# Tuning a nanobody against a CENP-V/GFA domain protein

The starting design is a 115-residue nanobody set against the strands and neighbouring loops of its target, a CENP-V/GFA domain-containing protein from Agaricineae. Every structure and outcome here is computed, with no experimental confirmation.

Target: MSEEKTYHANCLCSEVKFTLQGEPFHFVICHCRNCKQVAGSAFMANAMFKPAQVKVIEGRDLIKEYADSNTLTGNTISRSFCSKCGSTLFIAPAGGGIIITHPSLIEETVAWVPKKEFHNDQRWPWVKEITFQPKKKAKL

Starting nanobody: QVQLQESGGGLVQPGGSLRLSCAASGSISSFFFVGWYRQPPGKQREWVATIWSNGIINYADSVKGRFAISRDNAKNTVYLQMNDLKPEDTAVYYCNAYQNLLFSWGQGTQVTVSS

Predicted complex (target, then binder):
């Protein structure tokens, strides 16, 4: 798997644009209440990158950050979003140099598969636990 | 590009105290958070403490109760007060500031805890 690709991502209004160089080193689904609130969804998809892989190419001045200190771990994290359209963009925890972003922002089709789900005790009852296959079965 | 300069490191006996300073070339209040990291000899850099722009503070478990992070916006400086120092606190200490996906690192200051 893995070749060096550049992925192109943007917020809903397309005024924030960034690239991802290469693949995420981890990809997870989070069911915590804060992630669901931010996503407006039953879970949040979190792909994890080293900061050097992430480059903002337009709209940096539109990115605003919120210090989320009411987390299940008790650790504070930065949640960033586009100030024009509200799209959630990045999570930056203070304890280590990683940048988390969300595959839904990426223009290209990605084959990344989450490795696990976090905070399963907060998964809503109608959402089945997701079983992932690492490779696709393709037919020509 | 904001520059960060650490100072205050040195040699201290076990049980002693040191106060590290991280002075910024620009306004420290413009950073979303500022933190301290350390790299012990032969080990990877590890997080120590963070002070956020809204005043929230987080510590690594290994330093809770012994270290205190603070900032002085008028002096554009963040401090790390280190008390009850132990030999395992020996490391190069780095300050780090974050704003909008950009991390700025200082050059580090050596702390050695030894009799």
């Amino acid at each position: 798997m893995s070749e060096e690709k550049t992925y192109h991502a943007n917020c809903l209004c397309s005024e924030v644009k960034f690239t991802l160089q290469g693949e995420p080193f981890h990809f997870v689904i989070c069911h915590c209440r804060n992630c669901k609130q931010v996503a407006g969804s039953a879970f949040m998809a979190n792909a994890m990158f080293k900061p050097a892989q992430v480059k903002v190419i337009e709209g940096r001045d539109l990115i605003k950050e919120y210090a989320d200190s009411n987390t299940l771990t008790g650790n504070t994290i930065s949640r960033s979003f586009c100030s024009k359209c509200g799209s959630t963009l990045f999570i930056a925890p203070a304890g280590g140099g990683i940048i988390i972003t969300h595959p839904s922002l990426i223009e290209e089709t990605v084959a990344w598969v989450p490795k696990k789900e976090f905070h399963n005790d907060q998964r809503w009852p109608w959402v089945k636990e997701i079983t992932f296959q690492p490779k696709k079965k393709a037919k020509l | 590009q904001v520059q960060l300069q650490e100072s205050g490191g040195g040699l201290v006996q076990p049980g002693g105290s040191l106060r590290l300073s991280c002075a910024a070339s620009g306004s420290i209040s413009s950073f979303f958070f500022v933190g301290w990291y350390r790299q012990p000899p032969g080990k990877q850099r590890e997080w120590v403490a963070t002070i956020w722009s809204n005043g929230i503070i987080n510590y690594a478990d290994s330093v809770k109760g012994r270290f205190a992070i603070s900032r002085d916006n008028a002096k554009n400086t963040v401090y790390l007060q280190m008390n009850d120092l132990k030999p395992e606190d020996t490391a190069v200490y780095y300050c780090n500031a974050y704003q909008n996906l950009l991390f700025s690192w200082g050059q580090g200051t050596q702390v050695t805890v030894s009799s």

Numbering runs sequentially along each chain, without an antibody scheme. The binder's Phe32 (CDR1) and Trp52 (CDR2) lie over target strand residues Ala67 and Ser78. In CDR3, Tyr98 and the backbone of Asn100 hydrogen-bond to the target's Glu65, while Leu101 and Phe103 cover its Ile99. Framework residues Tyr37 and Trp47 meet the target's Ala94–Gly95 loop.

Substitutions are always in the binder, and each trial is compared with the working design, the best so far.

## Trial 1: Gln99Arg, Asn100Val, Phe103Trp

Together, these CDR3 substitutions improve predicted affinity and are carried forward. Arg99 forms a salt bridge with the target's Asp61, where glutamine only grazed Glu65. Val100 keeps the backbone hydrogen bonds to Arg60 and Glu65 and sets a nonpolar side chain against Ile63. Trp103 makes less contact here than phenylalanine did, merely brushing Pro51. No one substitution can take the credit.

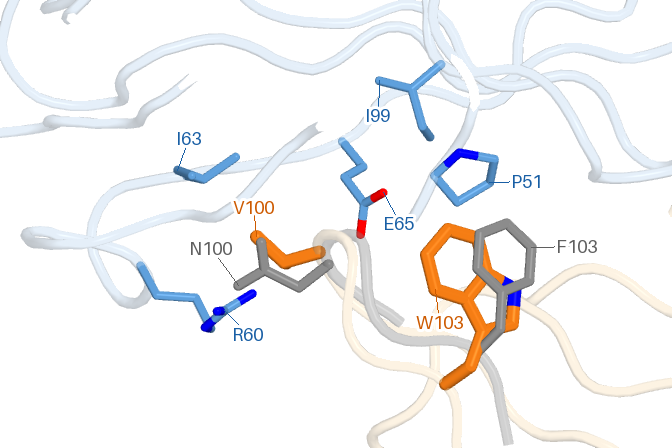
Asn100Val and Phe103Trp near target Pro51, Arg60, Ile63, Glu65 and Ile99, with old side chains gray, new ones orange and target residues blue. The close-ups each come from a single predicted structure, whose polar contacts are dashed; the discussion ignores those that don't recur across predictions.

## Trial 2: Phe32Tyr, Leu102Met

Given this pair, we would expect weaker binding, so the working design stands. Phe32 lay across the target's Glu65, Tyr66, Ala67 and Ser78, and Leu102 against Arg60. The variant cannot be placed reliably, so any crowding by the added hydroxyl is conjecture.

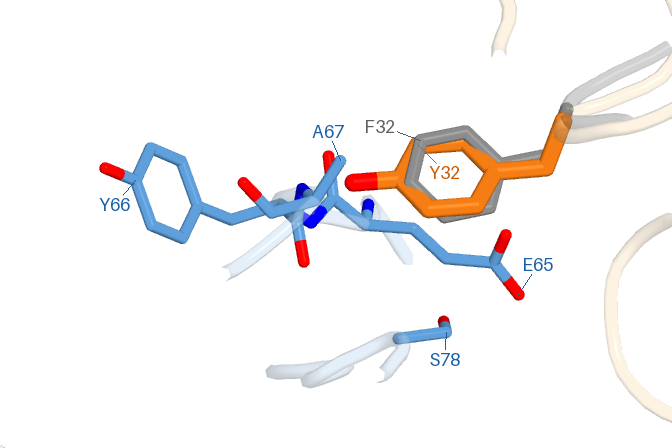
Phe32Tyr beside target Glu65, Tyr66, Ala67 and Ser78.

## Trial 3: Ile56Leu, Tyr98Met, Leu102Ile

The computed verdict is detrimental, and the set is dropped. Its binding geometry is uncertain. Ile56 only skimmed the target's Ser69 and Thr76, and both leucine–isoleucine swaps are conservative. I suspect Met98, which lacks the hydroxyl that bonded to Glu65.

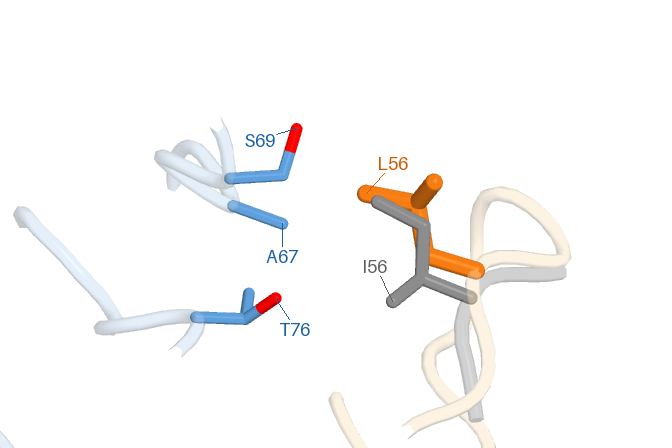
Ile56Leu near target Ala67, Ser69 and Thr76.

## Trial 4: Trp52Asn, Val100Leu

Think of this pair as a predicted upgrade, which becomes the working design. Trp52 spanned the target's Ala67, Thr76, Ile77, Ser78 and Ala94, whereas Asn52 reaches only Ala67. The nanobody resettles, and its Phe33 now meets Ala67, Thr76 and Ile77, apparently taking over the vacated surface. Leu100 retains valine's contacts.

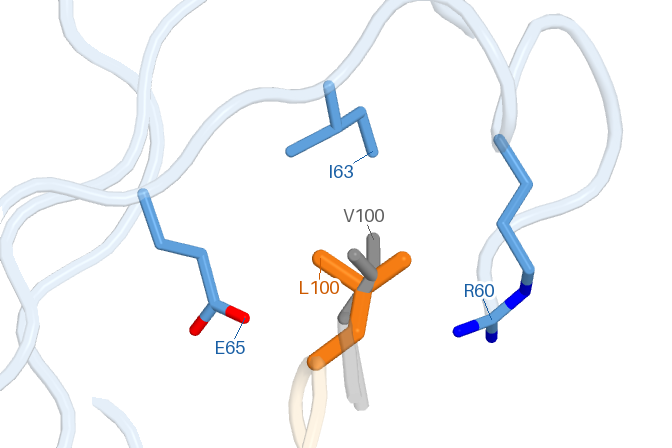
Val100Leu against target Arg60, Ile63 and Glu65.

## Trial 5: Tyr98Gly, Arg99Pro, Leu100Asp

Modelled binding is much weakened, and nothing is kept. No dependable placement emerges, but the chemistry suggests several costs. Glycine removes the ring that met the target's Glu65, Ser78 and Ala92, proline constrains CDR3, and aspartate brings negative charge toward Ile63 and Glu65.

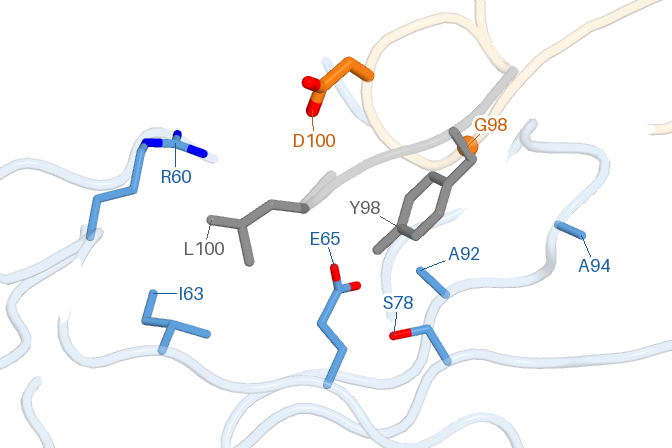
Leu100Asp and Tyr98Gly laid onto the earlier pose, near target Arg60, Ile63, Glu65, Ser78 and Ala92.

## Trial 6: Phe32Tyr, Tyr98Phe

These substitutions sharply reduce predicted affinity and are discarded. Tyr32 holds none of phenylalanine's contacts along the target's Glu65–Ala67 stretch. Phe98 rests on Ser78 and Ala94 but cannot hydrogen-bond to Glu65. Both rings thus leave Glu65, which may explain the size of the loss.

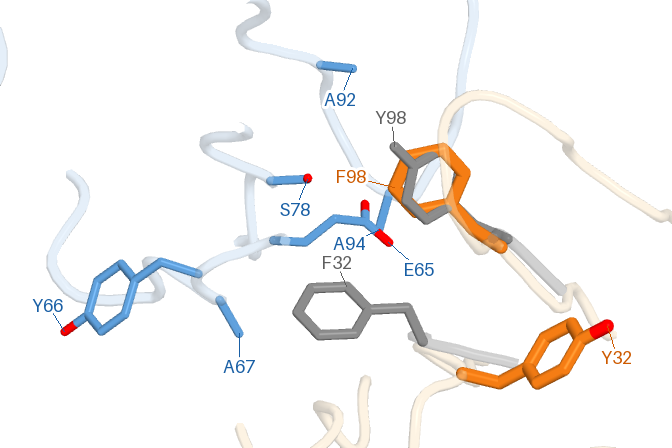
Tyr98Phe and Phe32Tyr around target Glu65, Tyr66, Ala67, Ser78 and Ala94.

## Trial 7: Asn58Ile, Arg99Pro

With this pair, expected binding is greatly diminished, and the working design stays. The variant's position is unresolved. Isoleucine cannot reproduce Asn58's hydrogen bond to the target's Ser69. Arg99 by now only grazes Glu65, so any harm from proline more likely comes through the loop's shape.

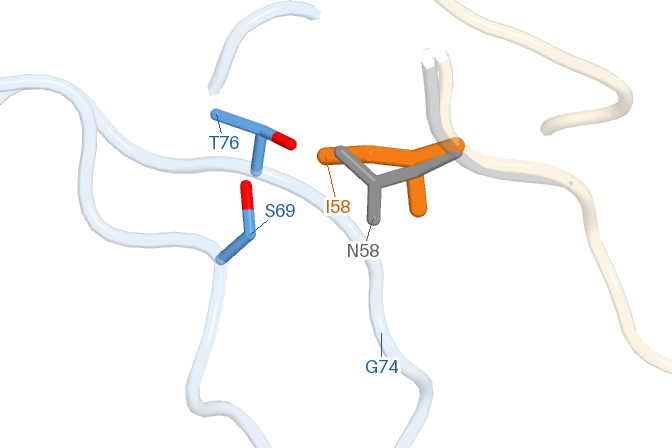
Asn58Ile laid onto the earlier pose, near target Ser69, Gly74 and Thr76.

## Trial 8: Asn54Gln, Tyr98Phe

The prediction is unfavorable, so neither is adopted. Position 54 in CDR2 goes from no lasting contact to a light touch on the target's Tyr66 and Ala67. Phe98 again gives up Glu65 and Ala92 while gaining Ala94. The missing hydroxyl is the likeliest cost.

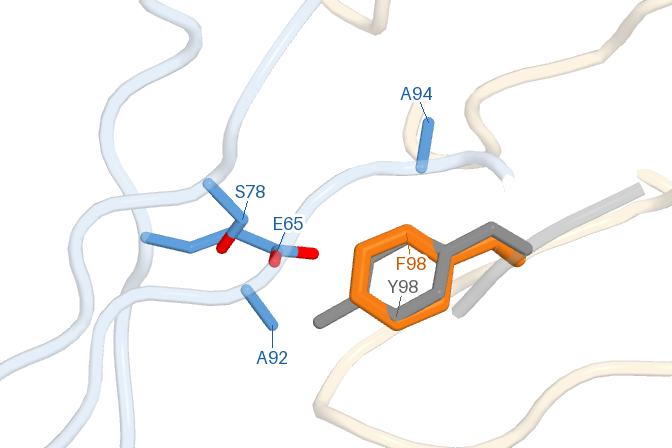
Tyr98Phe among target Glu65, Ser78, Ala92 and Ala94.

## Trial 9: Phe32Leu, Asn52Glu

This pair is a step up in modelled binding, and both are carried forward. Leu32 keeps the target's Glu65, Ala67 and Ser78, releasing Tyr66. Glu52 reaches farther than asparagine and hydrogen-bonds to Ser69 and Thr76, whose hydroxyls suit a carboxylate. The binder's Asn58 loses its bond to Ser69, but Tyr37, Trp47 and Thr50 all gain bonds to the target's Asn75. This polar network plausibly underlies the gain.

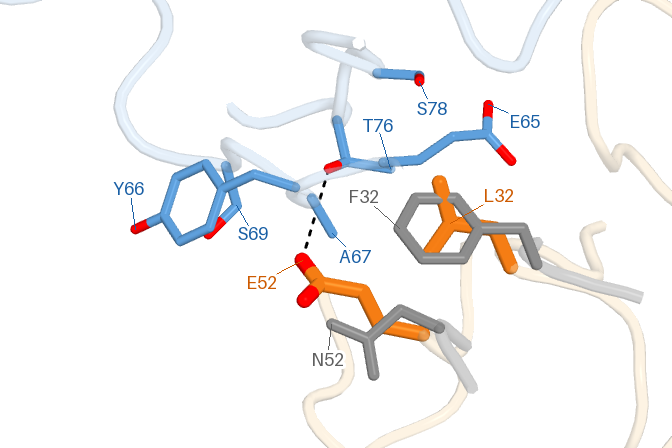
Phe32Leu and Asn52Glu beside target Glu65, Ala67, Ser69, Thr76 and Ser78.

## Trial 10: Glu52Asn, Leu102Glu

Predicted binding is weaker, and the pair is rejected. Glu102 makes a salt bridge with the target's Arg60, where leucine no longer had a regular contact. Asn52, however, falls back to Ala67 alone, and the three bonds to Asn75 disappear. The new charge pair and Asn58's return to Ser69 apparently cannot compensate.

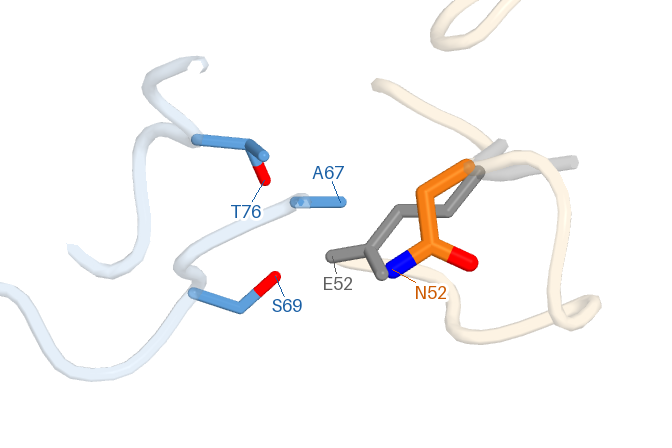
Glu52Asn near target Ala67, Ser69 and Thr76.

## Trial 11: Phe31Leu, Phe33Leu

These CDR1 substitutions leave predicted affinity about as it is, so the working design remains. Position 31 stays off the target either way. Leu33 keeps Thr76 and Ala94 but loses Ala67, Ile77 and Ser78, suggesting that a smaller hydrophobic side chain suffices here.

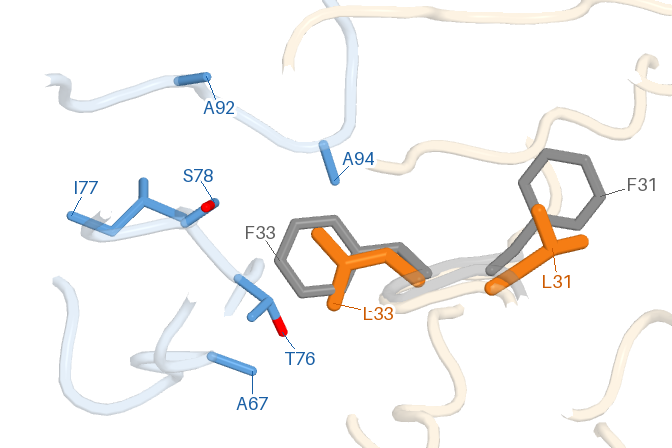
Phe33Leu and Phe31Leu, with target Ala67, Thr76, Ile77, Ser78 and Ala94.

## Trial 12: Val34Met, Glu52Asn

We would expect this variant to bind less well, and it is set aside. Neither residue at 34 engages the target, though an internal effect is possible. Asn52 again forfeits the bonds to Ser69 and Thr76, and the Asn75 network goes too, strengthening the case for glutamate.

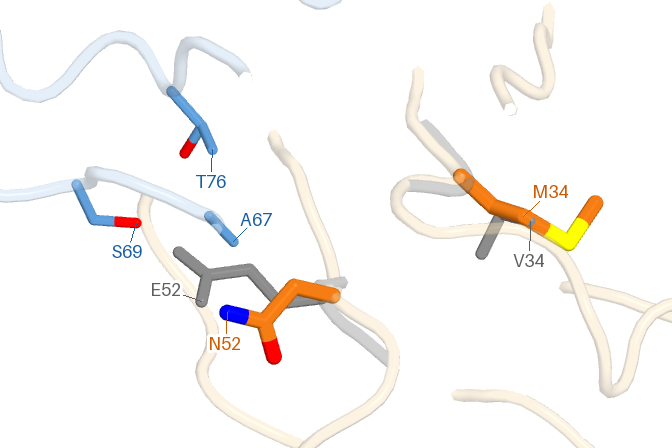
Glu52Asn and Val34Met, with target Ala67, Ser69 and Thr76.

## Trial 13: Leu32Gln, Trp103Phe

The computed effect is strongly detrimental, and both are dropped. In the working design, Trp103 now nestles among the target's Pro51, Ala92, Gly96 and Ile99 and hydrogen-bonds to the backbone of Pro93 and Ala94. Phenylalanine lacks that indole NH, while Gln32 puts a polar group over Ala67. Either could matter, as the variant has no trustworthy orientation.

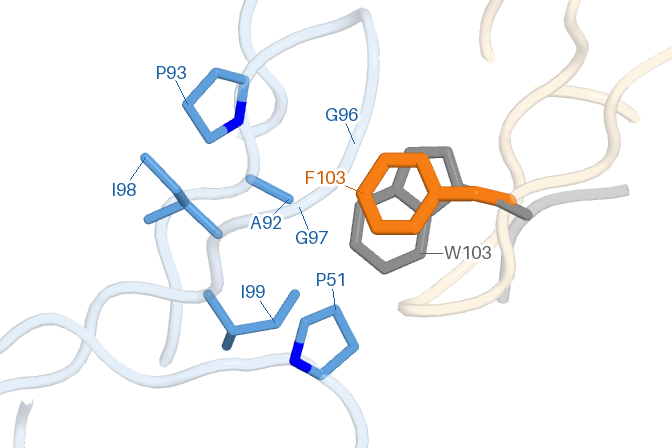
Trp103Phe among target Pro51, Ala92, Pro93, Gly96 and Ile99.

## Trial 14: Glu52Trp, Leu100Arg

This pair is a large predicted downgrade and is not retained. Trp52 reclaims its old surface without glutamate's hydrogen bonds, and the nanobody moves, pulling Leu32 and Phe33 off the target's Ala67. Arg100 gains a salt bridge with Asp61 but sits near the positive Lys64. Displacement of CDR1 and charge repulsion may both contribute.

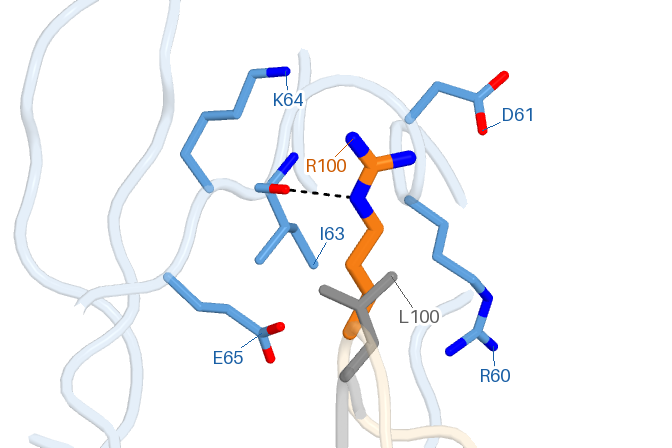
Leu100Arg beside target Arg60, Asp61, Ile63, Lys64 and Glu65.

## Trial 15: Phe33Leu, Glu52Asn, Leu102Glu

Modelled binding falls below that of the working design, which stays. Leu33 again covers less surface, and Glu102 again pairs with the target's Arg60. Asn52 loses Ser69 and Thr76, while Tyr37 and Thr50 let go of Asn75. Since Leu33 was tolerated earlier, position 52 is the main suspect.

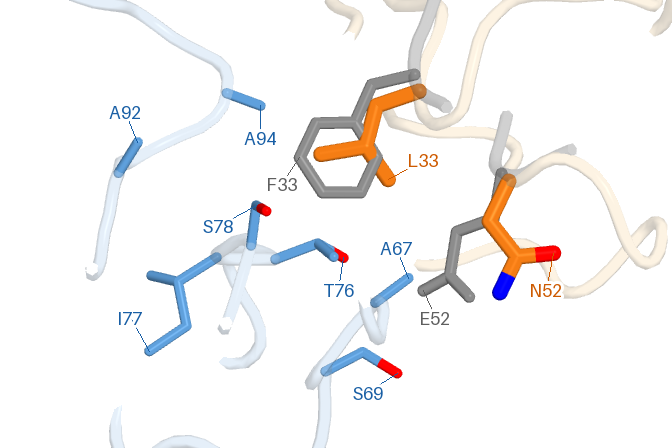
Phe33Leu and Glu52Asn near target Ala67, Ser69, Thr76, Ile77 and Ala94.

## Trial 16: Phe33Glu, Arg99Asp

Predicted affinity drops steeply, and the pair is discarded. With no credible arrangement to inspect, I can only infer why. Glu33 would bury a charge against the target's Ala67, Ile77 and Ala94, where the phenyl ring lay, and Asp99 could be repelled by Glu65.

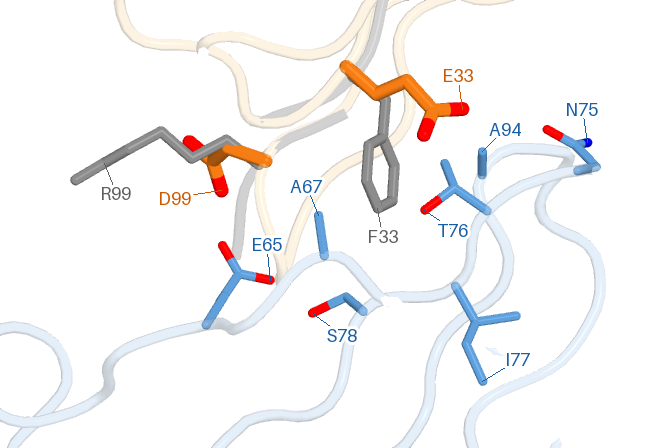
Phe33Glu and Arg99Asp laid onto the earlier pose, near target Glu65, Ala67, Thr76, Ile77 and Ala94.

## Trial 17: Phe33Trp, Asn96Tyr

Expected binding is far poorer, so neither is kept. Trp33 preserves phenylalanine's contacts and adds the target's Pro93. Tyr96, at the base of CDR3, loses asparagine's hydrogen bond to the Ala94 backbone, and Tyr37 and Trp47 detach from Asn75. The added bulk may pry the framework away.

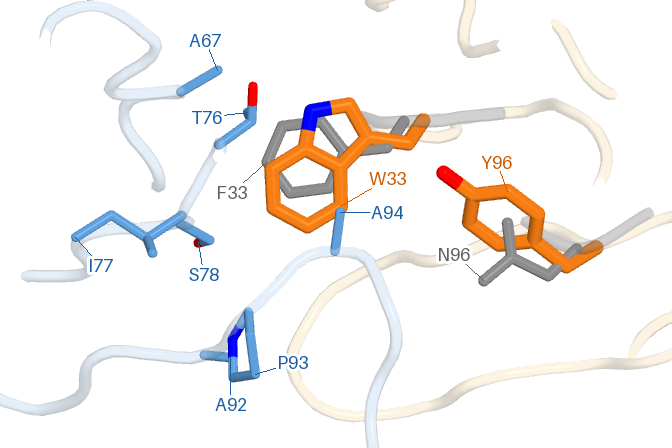
Phe33Trp and Asn96Tyr around target Ala67, Thr76, Ile77, Pro93 and Ala94.

## The resulting design

The best design overall comes from trial 9 and carries Phe32Leu, Trp52Glu, Gln99Arg, Asn100Leu and Phe103Trp. Its interface is confidently modelled, and it is predicted to bind far better than the starting design.

Final nanobody: QVQLQESGGGLVQPGGSLRLSCAASGSISSFLFVGWYRQPPGKQREWVATIESNGIINYADSVKGRFAISRDNAKNTVYLQMNDLKPEDTAVYYCNAYRLLLWSWGQGTQVTVSS

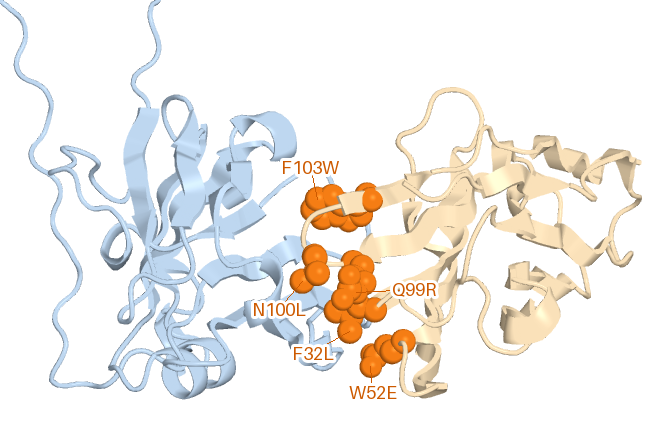
The final complex, with the target pale blue, the binder pale orange and side chains that differ from the start as orange spheres.

## What this target wants

The predictions favor hydrophobic cover on the target's strands, flanked by hydrogen bonds, though substitutions came in groups and individual roles are inferred. Over the target's Ala67, Thr76 and Ser78, they favor leucine at binder position 32 and phenylalanine or leucine at 33. Glutamate at 52 suits Ser69 and Thr76, and accompanies the bonds from Tyr37, Trp47 and Thr50 to the target's Asn75.

In CDR3, they favor Asn96 for the target's Ala94 backbone, Tyr98 with its hydroxyl on Glu65, and Trp103 beside Pro93 and Ala94. Nonpolar side chains suit position 100, whose backbone bonds to Arg60 and Glu65, and position 101, which covers Phe90 and Ile99.

The modelled losses argue against tyrosine or glutamine at 32, charge at 33 or 100, proline or aspartate at 99, added bulk at 33 and 96 together, and trading Glu52's network for a peripheral salt bridge.